Student: The target is the endosomal/vacuolar adapter protein YPT35 from Sordariomycetes.

Target sequence: MNIRKRYSEFDEFRRRLVQTFPGFEAAVPALPAKSVISKFRPRFLEKRRAGLQYFLNCIMLNPEFSGSPVLKDFLFN

Starting antibody Fv: VH: EVQLQQSGTVLARPGTSVKMSCKASGYTFTRYYMHWVKQRPGQGLEWIGSIYPRSGRINYKQKFKGKAKLTAVTSASTAYMEVNSLTNEDSAVYYCTRFDVKKGLDYWGQGTLVTVSA VL: DIQMTQTTSSLSASLGDRVTIGCRASQDMIIIFNWYQQKPDGAVRLLIYYISNLASGVPSRFSGSGSGTHFSLTISNLEQEDIGTYFCHQQGINSSTFGSGTKLEIK

A model of the two together, with the target as the first chain:
Amino acid sequence: MNIRKRYSEFDEFRRRLVQTFPGFEAAVPALPAKSVISKFRPRFLEKRRAGLQYFLNCIMLNPEFSGSPVLKDFLFN
Amino acid sequence: EVQLQQSGTVLARPGTSVKMSCKASGYTFTRYYMHWVKQRPGQGLEWIGSIYPRSGRINYKQKFKGKAKLTAVTSASTAYMEVNSLTNEDSAVYYCTRFDVKKGLDYWGQGTLVTVSA
Amino acid sequence: DIQMTQTTSSLSASLGDRVTIGCRASQDMIIIFNWYQQKPDGAVRLLIYYISNLASGVPSRFSGSGSGTHFSLTISNLEQEDIGTYFCHQQGINSSTFGSGTKLEIK
Repeated sequence: MNIRKRYSEFDEFRRRLVQTFPGFEAAVPALPAKSVISKFRPRFLEKRRAGLQYFLNCIMLNPEFSGSPVLKDFLFN
Repeated sequence: EVQLQQSGTVLARPGTSVKMSCKASGYTFTRYYMHWVKQRPGQGLEWIGSIYPRSGRINYKQKFKGKAKLTAVTSASTAYMEVNSLTNEDSAVYYCTRFDVKKGLDYWGQGTLVTVSA
Repeated sequence: DIQMTQTTSSLSASLGDRVTIGCRASQDMIIIFNWYQQKPDGAVRLLIYYISNLASGVPSRFSGSGSGTHFSLTISNLEQEDIGTYFCHQQGINSSTFGSGTKLEIK
């Protein structure tokens, strides 16, 4: 699934997810680093994209999150 | 320490069924899929299916639908697989393995050998 | 279903060698790509997860790489304990597929 979301939208989504599932924060991965100085380097941009993909994959594969309204809103709105 | 302890060797006749167990310890059993994997003698690993013990959600590889039955008893932290209508093709080692979304199939049981012979 | 192809079924190498095992996926829709080691006694362990991350307790002489549909496991400085069979594996939403395995033997 290809997702066209900005880093800030992932950040908001992560916060909403943790609020919605307070007993499962340990199962929610960290987002990749956000660095102003490094954001234009090709290696940093590739690492950030890969980290965001890893984050989303973990959420989609977790049965506690995969059917939730929070995830559906993020994916389709 | 995460451990998956599987039940012992089974010698079975064709046409019968076998039910094997996988007892989990060292983690919260209900929060992880348990997967099952088949390996025939001298062959590779073949995925059978998975069960999420908290909800009872089950996924099967198509060829194993109706052939394998996955269950879990959460109070005993134990997953089970039953294989019915045994033939020689079912002679294999069967592994249980825990699925963690962060790492994949990260802990494996020691395997259960099933031998089907006339 | 995604097919995982390991074209080399058996590989023979000497102690201290650098060995590379390949794996090819039939599609590039893989979510998790891992490597597993099966010892001669049948014990299976996770070696590399998400293409290149070393699992806990795995020596640093193991490394993984790849992208898209082409993946490699490299063992530098081969040791006797590395004897076994190596399987690639993919996990998607509705699918889970192992490669056919590459048996590693020491000359």

Tutor: All the structures and binding effects here come from computation, not from measurement.

Student: Numbering each chain sequentially, is binding gained or reduced with heavy-chain F99V plus light-chain Y50I?

Tutor: Reduced, by prediction. Aromatic rings in CDR-H3 and CDR-L2 give way to smaller, branched side chains. Neither antibody can be placed reliably on the target, so contacts offer no explanation. The start remains the parent sequence.

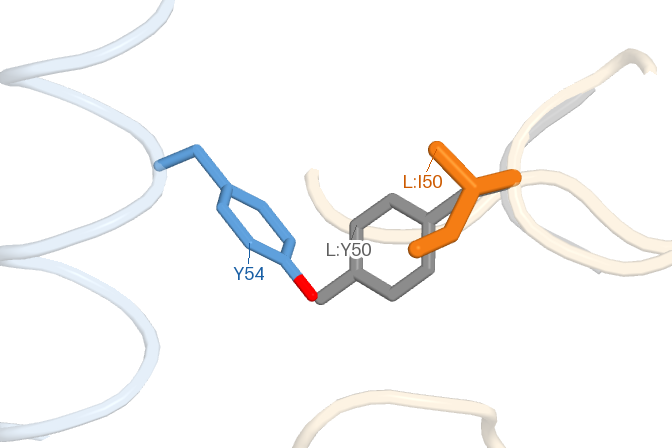
Light-chain Y50I near target Y54, with the old binder laid onto the new pose, the old side chain gray, the new one orange and the target blue. In every panel, a dashed line is a polar contact in that particular model; the text counts only contacts that most of the models share.

Student: What happens to binding if we go with heavy-chain K102G?

Tutor: Predicted binding gets weaker, so K102 stays. Glycine removes a positive charge from CDR-H3 and may loosen the loop, but without a dependable binding geometry the cause is unclear.

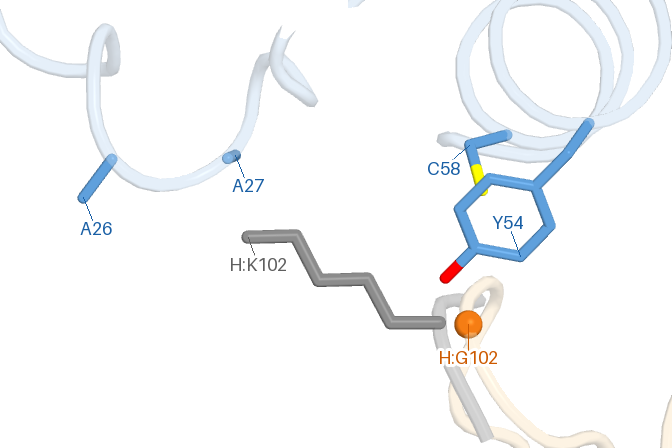
Heavy-chain K102G with target A26, A27, Y54 and C58.

Student: Does heavy-chain F99L with V101N weaken or strengthen binding to the target?

Tutor: It greatly strengthens predicted binding, and the antibody now settles into a well-defined position. In CDR-H3, N101 hydrogen-bonds to the backbone of target A27 and C58 and rests against target L61 and N62, while L99 only grazes target L61. An amide can satisfy backbone groups as valine cannot, which plausibly helps, though this variant doesn't separate the replacements. Both enter the parent sequence.

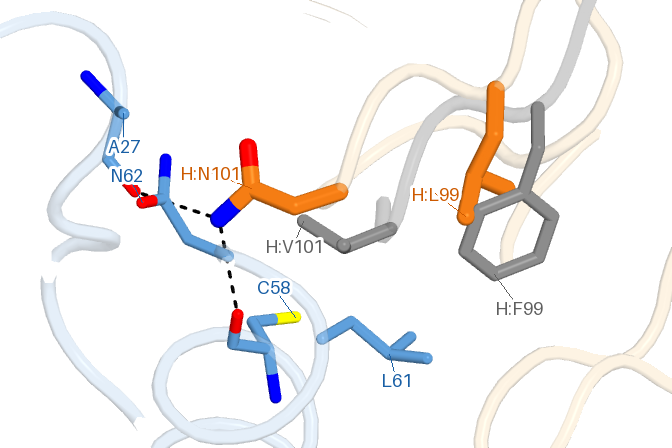
Heavy-chain V101N and F99L with target A27, C58, L61 and N62.

Student: Does light-chain I93V help or hurt?

Tutor: Neither, in the model. This CDR-L3 residue lies against target M60 either way, so a slightly shorter hydrophobic side chain seems adequate. Light-chain I32 gains contact with target Y54, while light-chain I31 loses target L61. The parent sequence keeps I93.

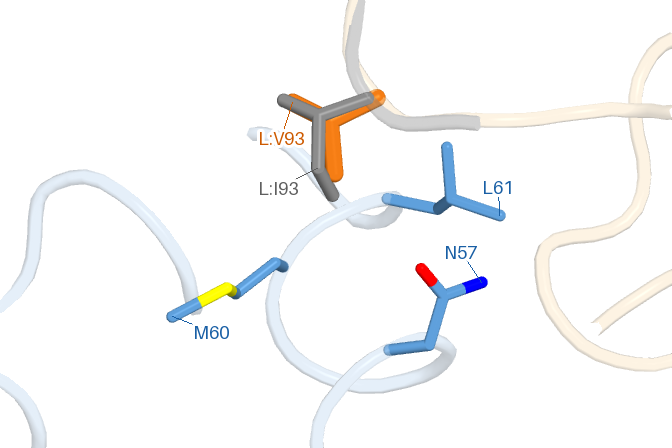
Light-chain I93V with target N57, M60 and L61.

Student: Could you tell me whether heavy-chain N101L with K102I improves affinity for the target?

Tutor: No, predicted affinity drops sharply, and the variant is set aside. In the parent sequence, heavy-chain K102 hydrogen-bonds to the backbone of target A26, lies along target P29 and C58, and bonds through its own backbone to target Y54. The variant has no trustworthy placement, perhaps because neither hydrophobic newcomer can form side-chain hydrogen bonds.

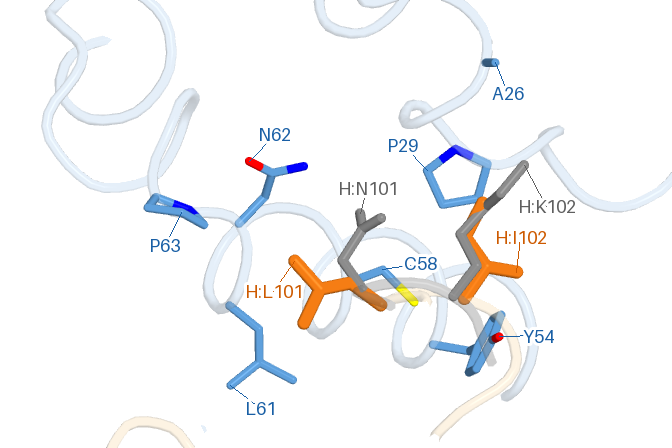
Heavy-chain N101L and K102I with target A26, P29, Y54, C58, L61 and N62.

Student: Is heavy-chain Y52L with K102F an upgrade over the parent sequence for binding?

Tutor: No, it's a large predicted downgrade, and neither is kept. Heavy-chain Y52, in CDR-H2, sits against target P63 and E64 and hydrogen-bonds to the latter. With both its hydroxyl and the lysine's amine gone, no clear binding arrangement emerges. Either replacement could be responsible.

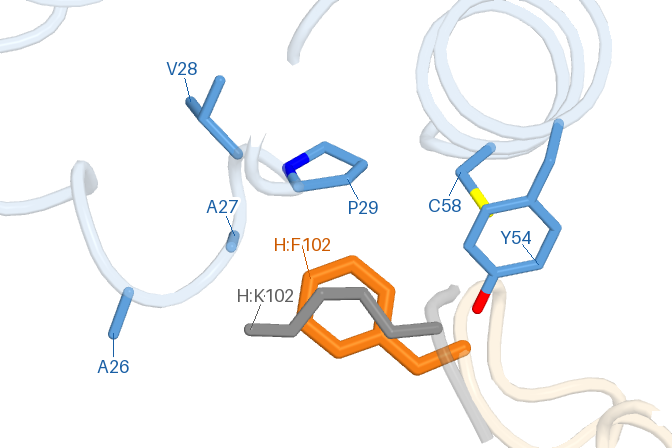
Heavy-chain K102F with target A26, P29, Y54 and C58.

Student: Is binding gained or reduced with heavy-chain Y52R?

Tutor: Neither; computed binding is about unchanged. Arginine stays against target P63 and bonds to its backbone, but gives up target E64. Heavy-chain Y33 gains contacts with target L61 and S66, while heavy-chain R31 loses its bond to target G23 and heavy-chain R54 stops pressing against target E64. These and other shifts appear to cancel, and Y52 stays.

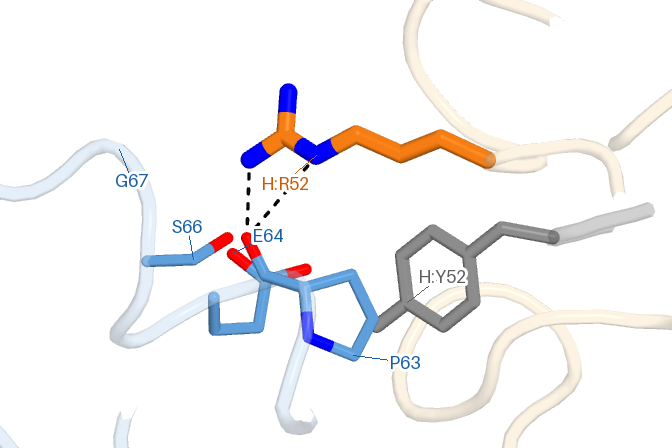
Heavy-chain Y52R with target P63, E64, S66 and G67.

Student: What happens to binding if we go with heavy-chain N101T and K103I?

Tutor: It gets weaker in the prediction, so both are dropped. Threonine still touches target L61, but loses target N62 and the backbone bonds to target A27 and C58. Heavy-chain position 103 has no lasting contact before or after, which makes threonine's shorter reach the likelier cause.

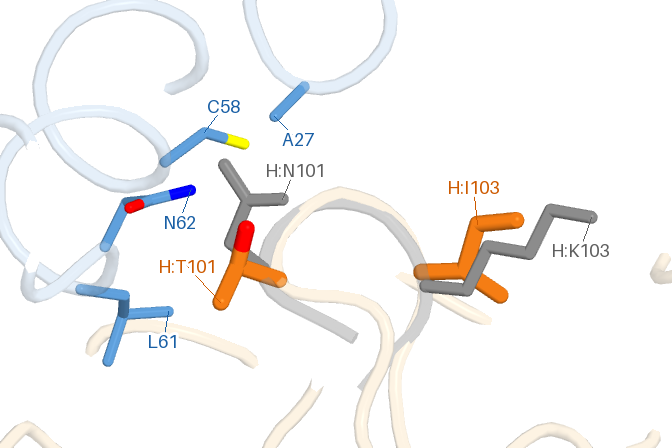
Heavy-chain N101T and K103I with target A27, C58, L61 and N62.

Student: Does heavy-chain R57S weaken or strengthen binding?

Tutor: Neither; modelled binding is steady. This CDR-H2 position doesn't consistently engage the target as arginine or serine, which probably explains the tolerance. Light-chain I31 slips off target L61 at no evident cost. The parent sequence is unchanged.

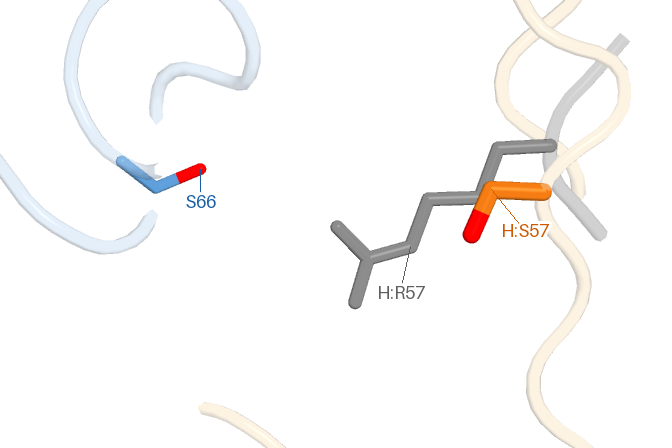
Heavy-chain R57S with target S66.

Student: Does heavy-chain K102R with light-chain I93D help or hurt?

Tutor: It's predicted to hurt, and isn't carried forward. Arginine preserves the lysine's contacts and adds target A27. Aspartate, however, leaves target M60 and only brushes target L61. A carboxylate is a poor partner for those hydrophobic side chains, so I suspect the light-chain replacement, without being able to clear the arginine.

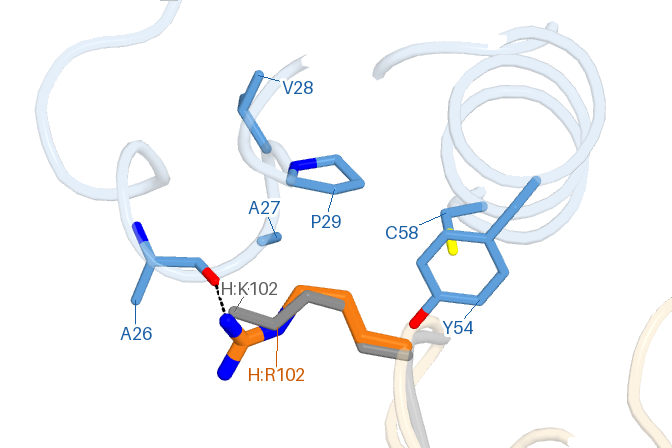
Heavy-chain K102R with target A26, A27, P29, Y54 and C58.

Student: Can you tell me whether heavy-chain R57M with N101S improves affinity?

Tutor: No, expected affinity falls steeply, so the parent sequence stands. Heavy-chain position 57 still makes no persistent contact. Serine remains beside target L61 and N62, but the backbone bonds to target A27 and C58 disappear. That suggests polarity alone is insufficient here: the side chain also needs asparagine's length and geometry.

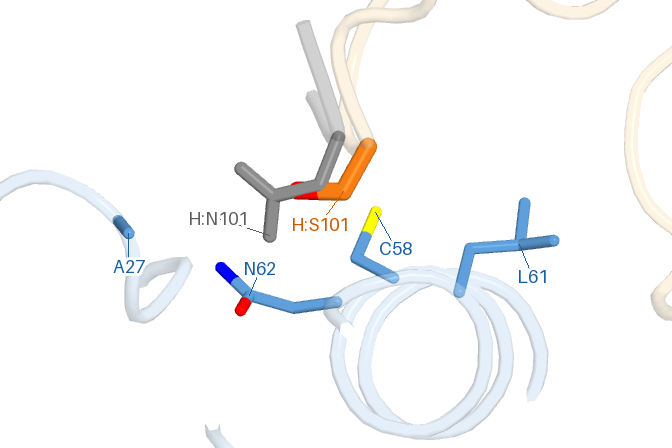
Heavy-chain N101S with target A27, C58, L61 and N62.

Student: Is heavy-chain Y33R with light-chain I31L an upgrade over the parent sequence?

Tutor: Yes, it's a predicted upgrade, and both are adopted. In CDR-H1, arginine keeps the tyrosine's contact with target P63 and adds a hydrogen bond to the backbone of target L61. In CDR-L1, leucine retains target N57 and L61, reaches target M60, and bonds through its own backbone to target N57. The long hydrogen-bond donor, the reshaped hydrophobic side chain, or both could account for the gain.

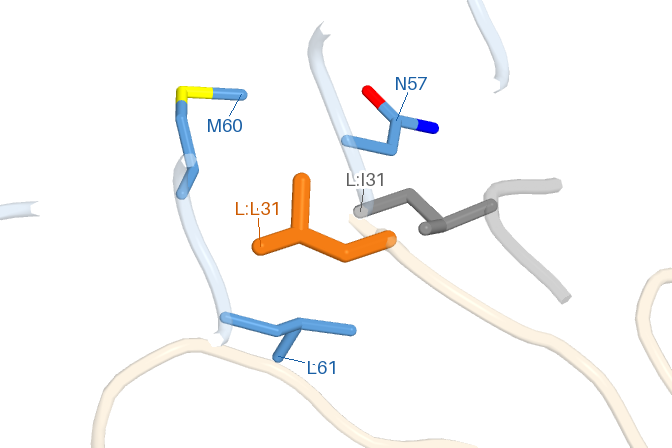
Light-chain I31L with target N57, M60 and L61.

Student: Is binding gained or reduced with light-chain Y49G and Y50N?

Tutor: Neither; it's essentially unchanged in the model. Light-chain Y49, a framework residue, only skims target Y54, and glycine loses that touch. Asparagine at light-chain position 50 still meets target Y54, and light-chain I93 picks up target M60. Neither ring seems essential, but the parent sequence keeps both.

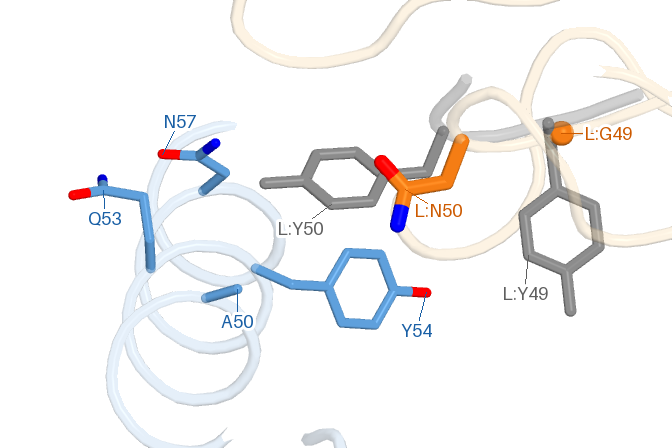
Light-chain Y49G and Y50N with target A50, Q53, Y54 and N57.

Student: What happens to binding with heavy-chain N101S and light-chain Y50I?

Tutor: Predicted binding gets much weaker, and neither is retained. Isoleucine maintains contact with target Y54. Serine touches target C58, L61 and N62 but again lacks the bonds to the target backbone, and heavy-chain R31 eases away from target G23. The missing bonds are the likeliest cause, since the earlier serine variant also lacks them.

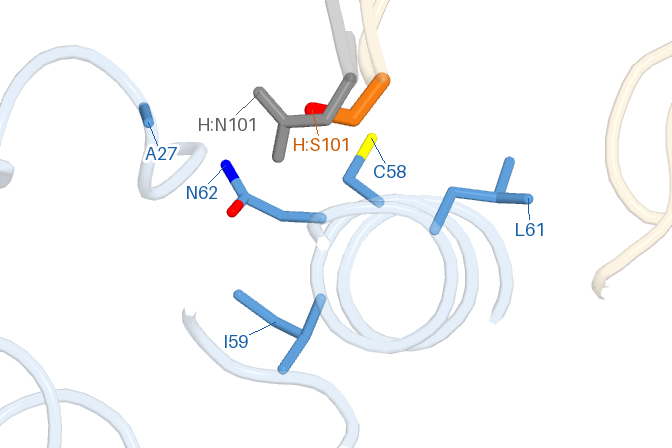
Heavy-chain N101S with target A27, C58, I59, L61 and N62.

Student: Does heavy-chain R31G with light-chain Y50R weaken or strengthen binding?

Tutor: It weakens computed binding severely, so both are discarded. Heavy-chain R31, in CDR-H1, bonds to the backbone of target G23 and leans on target G23 and F24; glycine does none of this. The new light-chain arginine keeps contact with target Y54 and adds a hydrogen bond to it. Meanwhile heavy-chain R54 loses target F24, and target M60 passes from light-chain L31 to I93. Releasing the target's G23–F24 loop probably matters, though the added light-chain charge could also contribute.

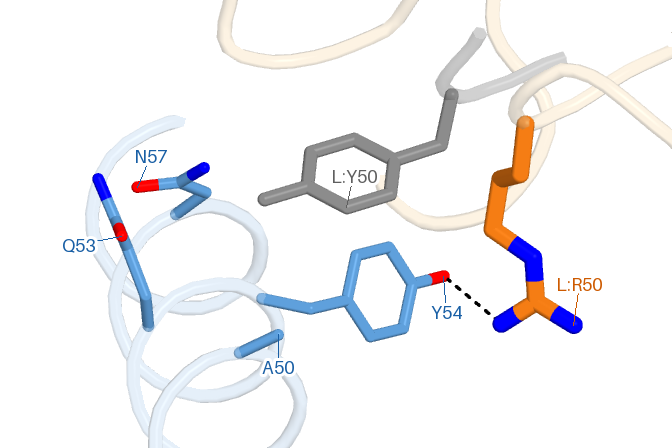
Light-chain Y50R with target A50, Q53, Y54 and N57.

Student: Does light-chain I32F help or hurt?

Tutor: It helps predicted binding and joins the parent sequence. Isoleucine at this CDR-L1 position reaches only target L61, whereas phenylalanine spans target Y54, N57, C58 and L61. Light-chain Q91 and I93 also gain contact with target L61 and M60, respectively. This replacement comes alone, so it earns the credit, probably because a broad ring covers more of the helix face.

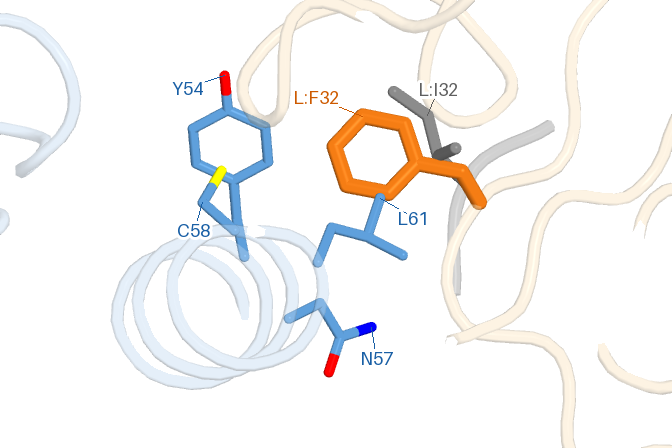
Light-chain I32F with target Y54, N57, C58 and L61.

Student: Which design comes out best overall?

Tutor: The one carrying heavy-chain Y33R, F99L and V101N with light-chain I31L and I32F. It is predicted to bind far better than the start, with a confidently modelled interface.

Its sequence is: VH: EVQLQQSGTVLARPGTSVKMSCKASGYTFTRYRMHWVKQRPGQGLEWIGSIYPRSGRINYKQKFKGKAKLTAVTSASTAYMEVNSLTNEDSAVYYCTRLDNKKGLDYWGQGTLVTVSA VL: DIQMTQTTSSLSASLGDRVTIGCRASQDMILFFNWYQQKPDGAVRLLIYYISNLASGVPSRFSGSGSGTHFSLTISNLEQEDIGTYFCHQQGINSSTFGSGTKLEIK

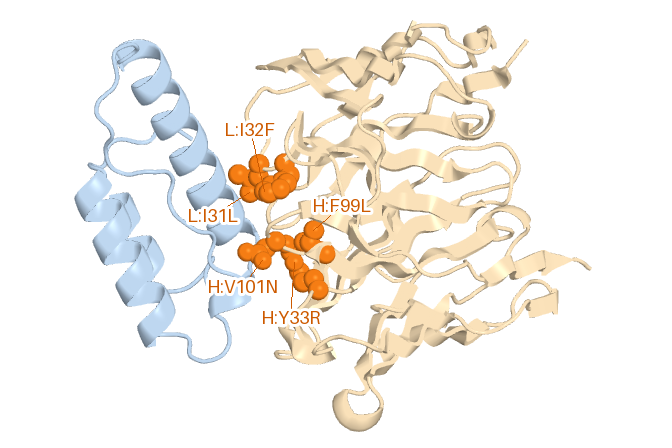
The whole final complex, with the target pale blue, the binder pale orange and the side chains that differ from the start as orange spheres.

Student: So what does this target want from a binder?

Tutor: From the heavy chain, the predictions favor polar side chains that reach the target's backbone: N101 for target A27 and C58, and long, positively charged donors at K102, R31 and R33 for target A26, G23 and L61, respectively. Heavy-chain Y52 covers target P63 and E64, with arginine doing about as well, and heavy-chain R54 forms a salt bridge with target E64.

From the light chain, they favor hydrophobic cover for the target helix from Y54 to L61: an aromatic ring at position 32, leucine at 31, and isoleucine or valine at 93. Light-chain positions 49 and 50 and heavy-chain position 57 appear to tolerate some change.

They argue against leucine, threonine or serine at heavy-chain 101, glycine or hydrophobic residues at heavy-chain 102, glycine at heavy-chain 31, and aspartate at light-chain 93. Most of those warnings are inferred from paired replacements, and the most consistent is against losing the asparagine at heavy-chain 101.